# Antibody replacements at the surface of a Marinimicrobia Ig-like domain

The antibody Fv covers a set of β-strands and adjoining loops on an Ig-like domain-containing protein from a Marinimicrobia bacterium. This surface mixes acidic side chains with nonpolar ones. Every structure and every effect on binding described here is a computational prediction, not a measurement.

Target: MNNRIVPLLLFIGFAFWSCGNNAPVITSLTADPETTSIGGTVLLTCNAHDEEDESFDYTWDCTLGTIIGDGNTATWTAPDETGVFSISCEVMDSDHGNAIETIDIMVIMDIIAS

Starting design: VH: QVQLQQSRAELARPGASVKMSCKASGYTFTSYLMQWVKQRPGQALEWIGYINPRKDKTKNNQKFKDKATLTADKSSSTAYMQLSSLTSDDSAVYYCARYGIFDIYWGQGTTLTVSS VL: DIVLTQSPAILSVTPGDSVSLSCRASQSVEIFLHWYQQRSHESPRLLITYATMRASGIPSRFSGNGSGTDFTLNINSVETEDFGMYFCQQTHGFPFTFGGGTKLEIK

Structure prediction before any mutation:
Amino acid sequence: MNNRIVPLLLFIGFAFWSCGNNAPVITSLTADPETTSIGGTVLLTCNAHDEEDESFDYTWDCTLGTIIGDGNTATWTAPDETGVFSISCEVMDSDHGNAIETIDIMVIMDIIAS
Amino acid sequence: QVQLQQSRAELARPGASVKMSCKASGYTFTSYLMQWVKQRPGQALEWIGYINPRKDKTKNNQKFKDKATLTADKSSSTAYMQLSSLTSDDSAVYYCARYGIFDIYWGQGTTLTVSS
Amino acid sequence: DIVLTQSPAILSVTPGDSVSLSCRASQSVEIFLHWYQQRSHESPRLLITYATMRASGIPSRFSGNGSGTDFTLNINSVETEDFGMYFCQQTHGFPFTFGGGTKLEIK
């Protein structure tokens, strides 16, 4: 005689068919340095959270300049002009979804620390 | 300038296999996913899958799992797609496209005609 | 698979008209929705990425809005080079999928 009534929640259907419940979360997107000169280089690091640390495909892209990605890191070479340029990283989980973040880098005529 | 140069049009018999190419230039080949897309005349685009040329790993649309095999050659900056067991339903234009965030660059397409 | 439904299937307009094209997803794709133009016998050309961002070199008469399931491509003052097919694509979930397209044709 077991009188346990399983509560039927409206969410039961969502729990069984919900896509992207393990979608990656980007915890940080950093640049070193955040300001560079014309033709300067910037190292970017994208840290993402989920249960499988090596399952991600990373896509790096920039509005101008040259970006070379290697997994969760990338090297950006600034263009031959000053301004503020955007760099984005998209992280795609092999099964369940994606996340994207953008960081802005300032390019000046002179490197402040040089 | 990013450019994707695809191989020439193909004419094939049912049951055969073909391997088409997509040569990339103007960017670092191993830094971007290369995707493949099918378009039959007058129909919507179908995503076949992509290859990560750095890892030599693919993600395939399940619909094409036994049809299309994606590979890449880092030394020549060239992506390949092999289609097997051809039928008339495989007659289409096939595109490679470099996956990106701010822009996506497309090859010119390779037309495949499968005729009995 | 995430189904993208585009409407209308055909838009017949005169150059100078402004139009809106609809793309509706069967489930949320957040902002991972992209718009392409394809002229007859050409490769697709990216117009709008991530729902609202114009790709490089795309004229300001093209704009996108929406998030989640309902997305719109706007073309203000259609020009003669704008006639052709328009597709939406989602990259939120695998497999990536495309809409069936809207044909923009001269009236």

Residues are numbered sequentially along each chain, not by an antibody numbering scheme. Each mutant is made from, and compared with, the best design so far.

## 1. Heavy-chain S31F

Heavy-chain S31, in CDR-H1, rests against target I68 and hydrogen-bonds to the backbone of G69. With phenylalanine here, the mutant scores below the starting design. No reliable binding mode emerges, perhaps because the ring is bulky and lacks serine's hydroxyl.

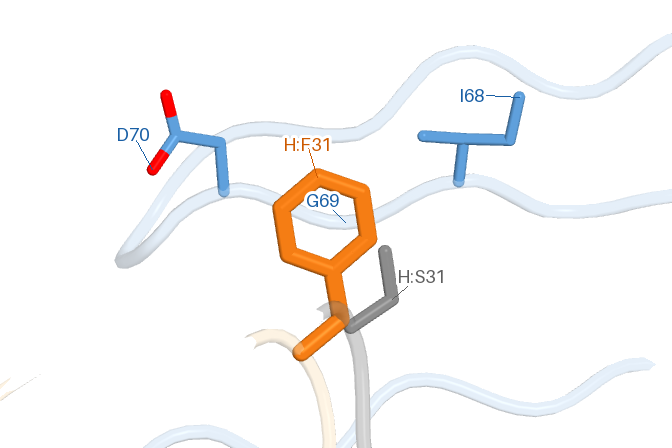
Heavy-chain S31F near target I68, G69 and D70, with the old side chain gray, the new one orange and target residues blue. Dashes in these pictures mark polar contacts in a single prediction; a bond that most other predictions lack is treated as absent in the text.

## 2. Heavy-chain Y32M

The neighboring heavy-chain Y32 only grazes target W60, D61 and I67. The predicted effect of methionine is negative, and the complex becomes uncertain. Such light contacts do not explain the loss, though the ring may help shape CDR-H1.

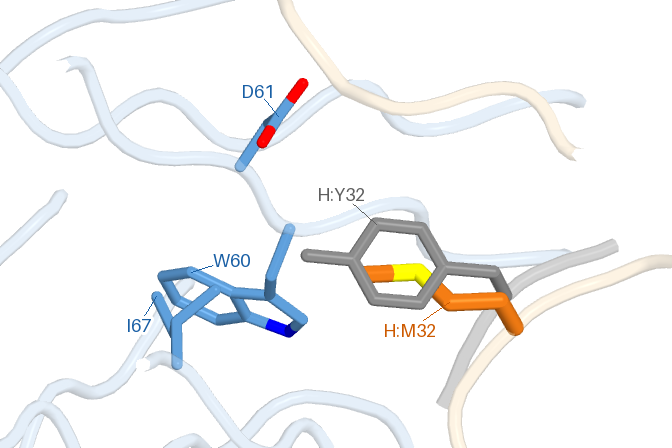
Heavy-chain Y32M with target W60, D61 and I67.

## 3. Heavy-chain N52H

In CDR-H2, heavy-chain N52 hydrogen-bonds to target D57. The histidine mutant scores below the starting design and cannot be placed reliably. Histidine can also donate a hydrogen bond, but its ring may fit less well than the compact amide.

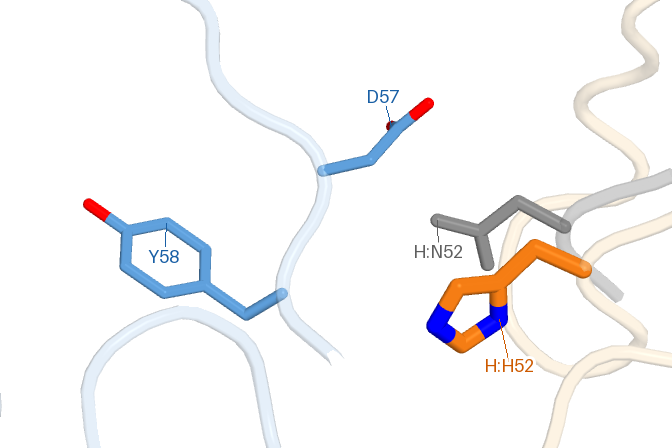
Heavy-chain N52H beside target D57 and Y58.

## 4. Heavy-chain S31Y and light-chain F94N

Tyrosine replaces heavy-chain S31, beside target I68 and G69, while asparagine replaces light-chain F94, a CDR-L3 residue lying against target M92 and S94. Together their predicted effect is negative, with no dependable arrangement of the complex. Crowding in CDR-H1 or lost nonpolar contact with the methionine could be responsible.

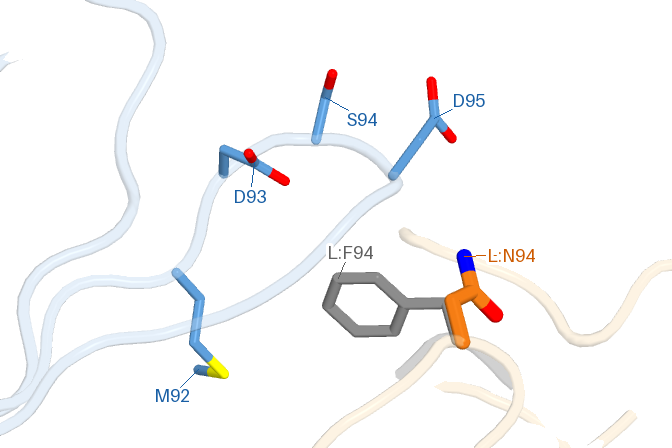
Light-chain F94N with target M92, D93, S94 and D95.

## 5. Light-chain F32L

Light-chain F32, in CDR-L1, covers target N98, A99 and I100. Leucine scores below phenylalanine and leaves the binding mode unresolved. Nonpolar character alone is apparently not enough at this position.

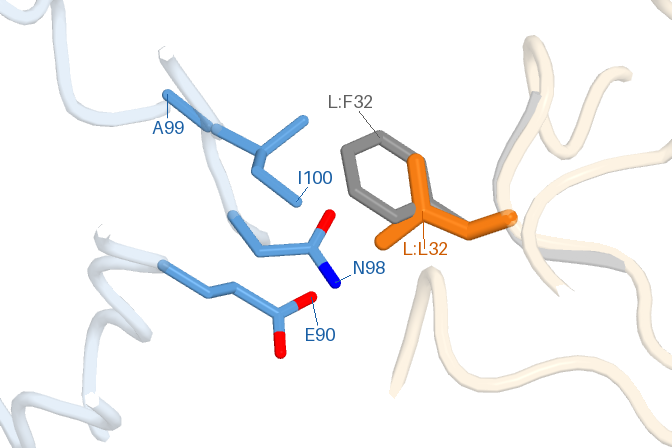
Light-chain F32L near target E90, N98, A99 and I100.

## 6. Heavy-chain R54E

Heavy-chain R54, in CDR-H2, lies against target D70, forms a salt bridge with it and hydrogen-bonds to the backbone of G69. Reversing the charge has a roughly neutral predicted effect, and arginine is kept. The glutamate still touches D70, despite their like charges, and heavy-chain L33 loses contact with target D57. The contacts do not explain this tolerance.

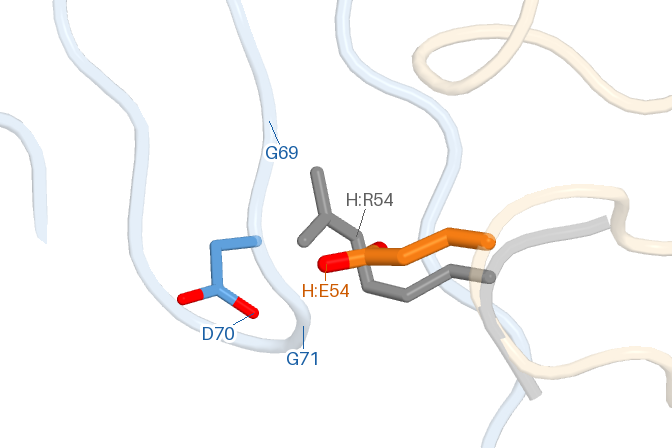
Heavy-chain R54E with target G69, D70 and G71.

## 7. Heavy-chain N52D

Aspartate replaces heavy-chain N52, the hydrogen-bond partner of target D57. The mutant scores far below the starting design and has no trustworthy placement. The shape is almost unchanged, so the likely cause is the exchange of a donor for a negative charge facing another carboxylate.

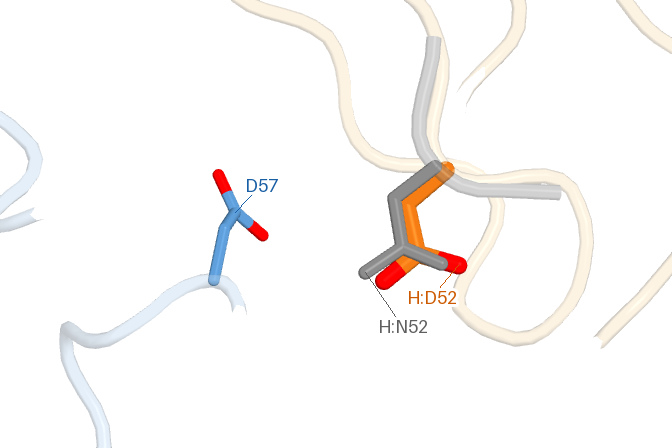
Heavy-chain N52D beside target D57.

## 8. Light-chain T91Q

Light-chain T91, in CDR-L3, hydrogen-bonds through its backbone to target N98. Glutamine scores about level with threonine and is not carried forward. The same bond persists, as is reasonable for a contact that does not use the antibody's side chain.

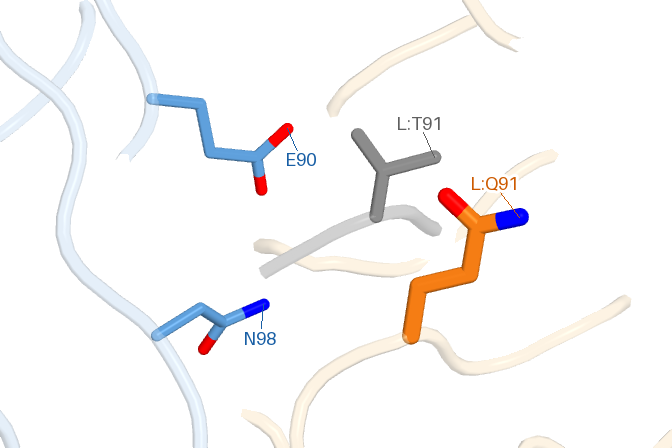
Light-chain T91Q near target E90 and N98.

## 9. Light-chain H92T

The next CDR-L3 residue, light-chain H92, makes only marginal contact with target G97 and N98. The predicted effect of threonine is strongly positive, and this mutant becomes the best design so far. T92 forms a backbone-to-backbone hydrogen bond with N98. The smaller, β-branched side chain may let the loop settle against the target strand.

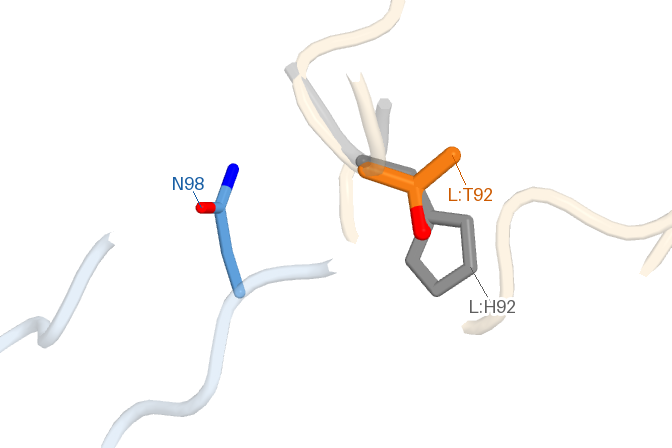
Light-chain H92T beside target N98.

## 10. Heavy-chain L33K

Heavy-chain L33, in CDR-H1, presents a nonpolar side chain to the acidic target D57. The lysine mutant scores above the best design so far and succeeds it. K33 forms a salt bridge with D57 and hydrogen-bonds to target T59 and the backbone of Y58, so its amine probably suits this polar patch better than leucine does.

Nearby, heavy-chain Y32 gains close contact and a hydrogen bond with target D61, and the hydrogen bond from heavy-chain S31 moves from the backbone of target G69 to that of I67. Heavy-chain Y50 no longer rests against target D57 or M92, although it still hydrogen-bonds to D57.

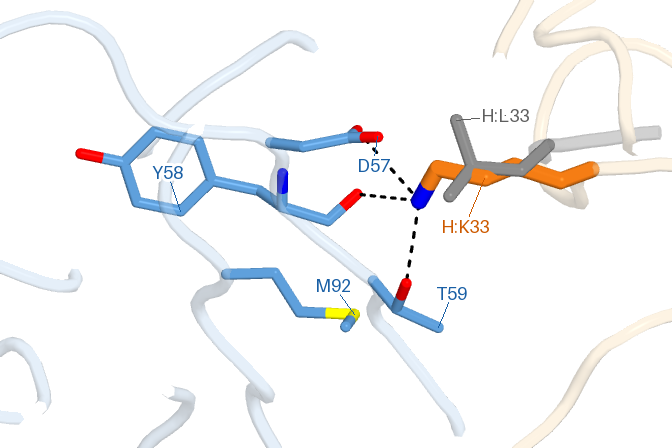
Heavy-chain L33K with target D57, Y58, T59 and M92.

## 11. Heavy-chain S31W and R54H

Tryptophan replaces heavy-chain S31, now bonded to the backbone of target I67, and histidine replaces heavy-chain R54, which lies against target D70. The pair scores far below the best design so far. The antibody is modelled in a different position, at the target's C-terminus, where W31 makes a backbone hydrogen bond with A113 and H54 brushes S114. Tryptophan may be too large for the original site, but its share of the effect is not isolated.

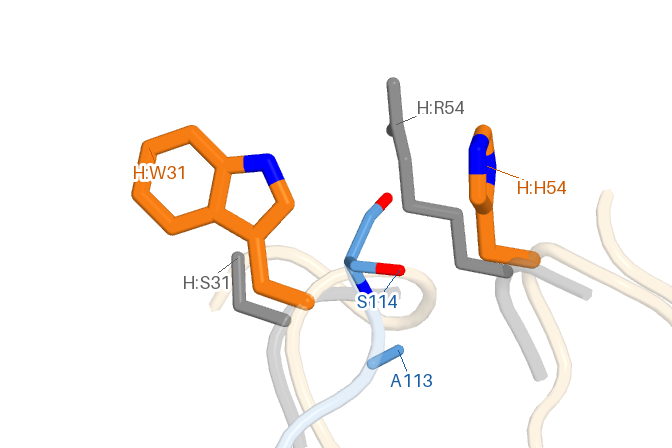
Heavy-chain S31W and R54H with target A113 and S114.

## 12. Heavy-chain N52R and light-chain Y50I

Arginine replaces heavy-chain N52, by now only lightly touching target D57. Isoleucine replaces light-chain Y50, a CDR-L2 residue that hydrogen-bonds to target E90 and contacts I100. The combined predicted effect is negative.

R52 forms a salt bridge with D57 and a hydrogen bond to the backbone of target Y58, while heavy-chain K33 loses its own bond to that backbone. Light-chain I50 has no lasting contact, though heavy-chain Y99 gains contact with E90. Arginine may merely duplicate the lysine's role while the light-chain tyrosine's contacts are lost.

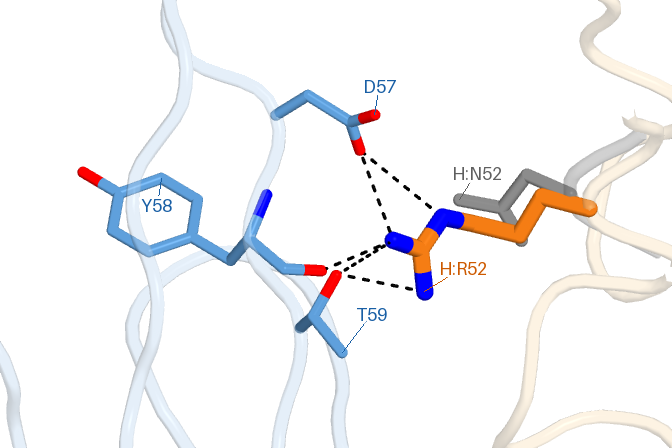
Heavy-chain N52R near target D57, Y58 and T59.

## 13. Heavy-chain S31K and I101V

Lysine replaces heavy-chain S31, at the backbone of target I67, and valine replaces heavy-chain I101 in CDR-H3. The isoleucine nestles among target T59, D61, S88, C89 and I100, with a backbone hydrogen bond to D61. This mutant scores far below the best design so far and yields no credible complex. Lysine may crowd its site, valine may underfill the center of the interface, or both.

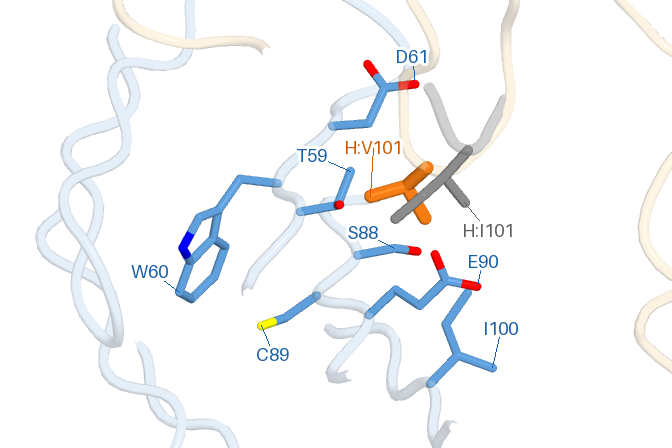
Heavy-chain I101V with target T59, D61, S88, C89 and I100.

## 14. Heavy-chain Y50V

Heavy-chain Y50, in CDR-H2, hydrogen-bonds to target D57. For valine the predicted effect is negative. The shorter side chain makes no consistent contact with the target, which suggests that tyrosine's reach and hydroxyl are useful here.

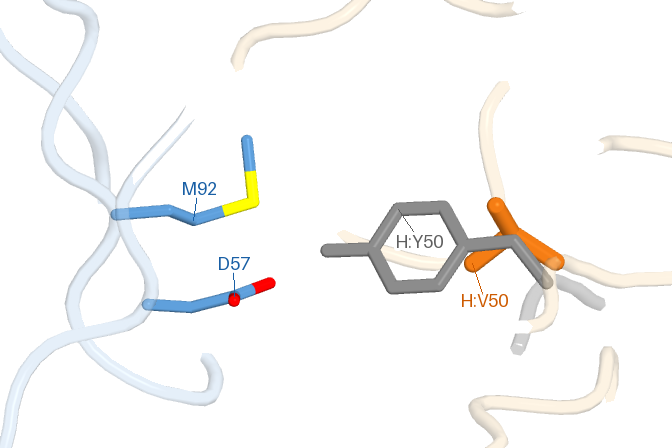
Heavy-chain Y50V near target D57 and M92.

## 15. Heavy-chain K33F

Heavy-chain K33 pairs with target D57 and hydrogen-bonds to T59 and the backbone of Y58. Phenylalanine scores far below lysine, and the antibody's placement becomes uncertain. The ring can make none of these bonds. Together with the leucine comparison, this points to a preference for a charged donor.

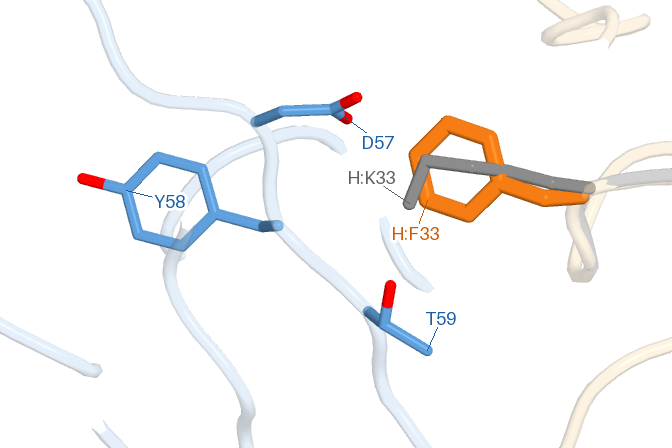
Heavy-chain K33F with target D57, Y58 and T59.

## 16. Heavy-chain R54E

Glutamate again replaces heavy-chain R54, now in a design carrying light-chain T92 and heavy-chain K33, where the arginine simply rests against target D70. The predicted effect is strongly negative, and E54 holds no stable contact. Repulsion from D70 is plausible but does not explain why the same replacement was neutral in mutant 6. Its cost evidently depends on the rest of the design.

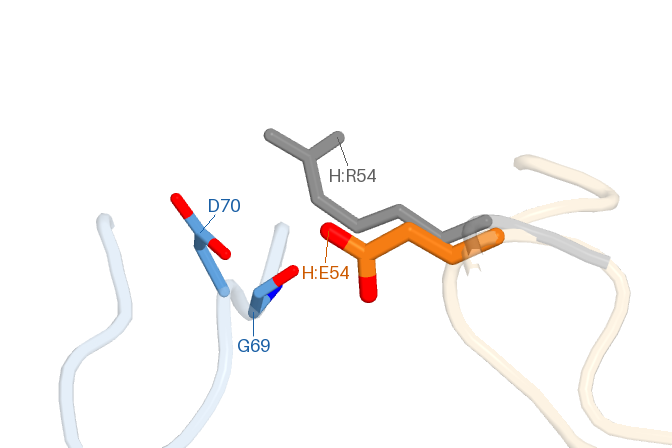
Heavy-chain R54E beside target G69 and D70.

## 17. Heavy-chain S31R

Arginine alone replaces heavy-chain S31, the partner of the target I67 backbone. The mutant scores far below the best design so far, without a reliable binding mode. Every mutant with a larger residue here, aromatic or basic, has scored below its parent, which suggests limited room beside the target strand.

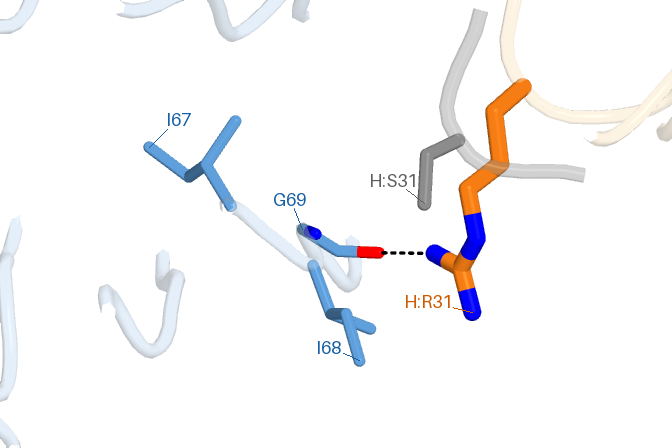
Heavy-chain S31R with target I67, I68 and G69.

## 18. Heavy-chain T28I and light-chain F32S

Isoleucine replaces heavy-chain T28, which touches target I68 from CDR-H1, and serine replaces light-chain F32, which covers target N98, A99 and I100. The predicted effect is positive, and both replacements are kept.

I28 contacts target T66 as well as I68, light-chain S32 hydrogen-bonds to N98, and heavy-chain Y99 gains contact with target E90. Broader nonpolar contact could help, as could a hydrogen bond unavailable to the leucine of mutant 5. Neither replacement is tested alone, so neither can take the credit.

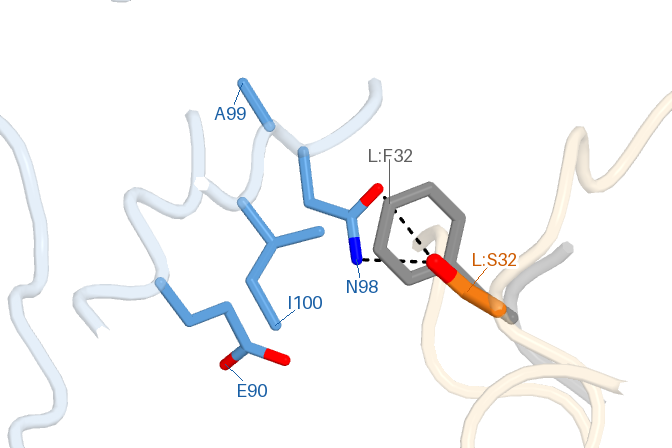
Light-chain F32S near target E90, N98, A99 and I100.

## Final design

The best design overall carries heavy-chain T28I and L33K with light-chain F32S and H92T. It scores far above the starting design, and its interface is predicted with confidence.

Final design: VH: QVQLQQSRAELARPGASVKMSCKASGYIFTSYKMQWVKQRPGQALEWIGYINPRKDKTKNNQKFKDKATLTADKSSSTAYMQLSSLTSDDSAVYYCARYGIFDIYWGQGTTLTVSS VL: DIVLTQSPAILSVTPGDSVSLSCRASQSVEISLHWYQQRSHESPRLLITYATMRASGIPSRFSGNGSGTDFTLNINSVETEDFGMYFCQQTTGFPFTFGGGTKLEIK

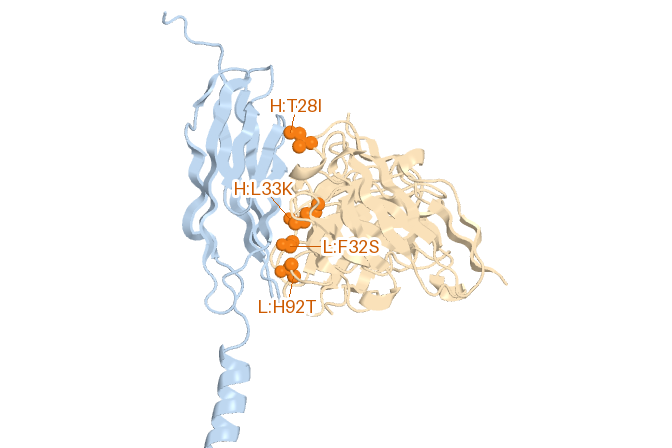
The final complex, with the target pale blue, the antibody pale orange and side chains that differ from the start as orange spheres.

## What the predictions favor

At the center of the modelled interface, heavy-chain Y99, I101 and F102 cover the target strands around T59, D61, S88 and E90, with backbone hydrogen bonds to D61. Light-chain F94 and F96 cover target M92. These large, mostly nonpolar residues persist, although none is replaced on its own.

Around this core, the predictions favor donors facing the target's acids: heavy-chain K33 and Y50 at D57, heavy-chain Y32 at D61, and light-chain Y50 at E90. Heavy-chain N52 and R54 are also best retained. Near target N98 they favor threonine at light-chain 92 with a backbone hydrogen bond, while light-chain 91 accepts threonine or glutamine. Serine at light-chain 32 and isoleucine at heavy-chain 28 are supported only as a pair.

The predictions disfavor large side chains at heavy-chain 31, nonpolar ones at heavy-chain 33, and loss of the tyrosines at heavy-chain 32 and 50. Negative charge is best avoided at heavy-chain 52 and, once the other contacts are in place, at heavy-chain 54.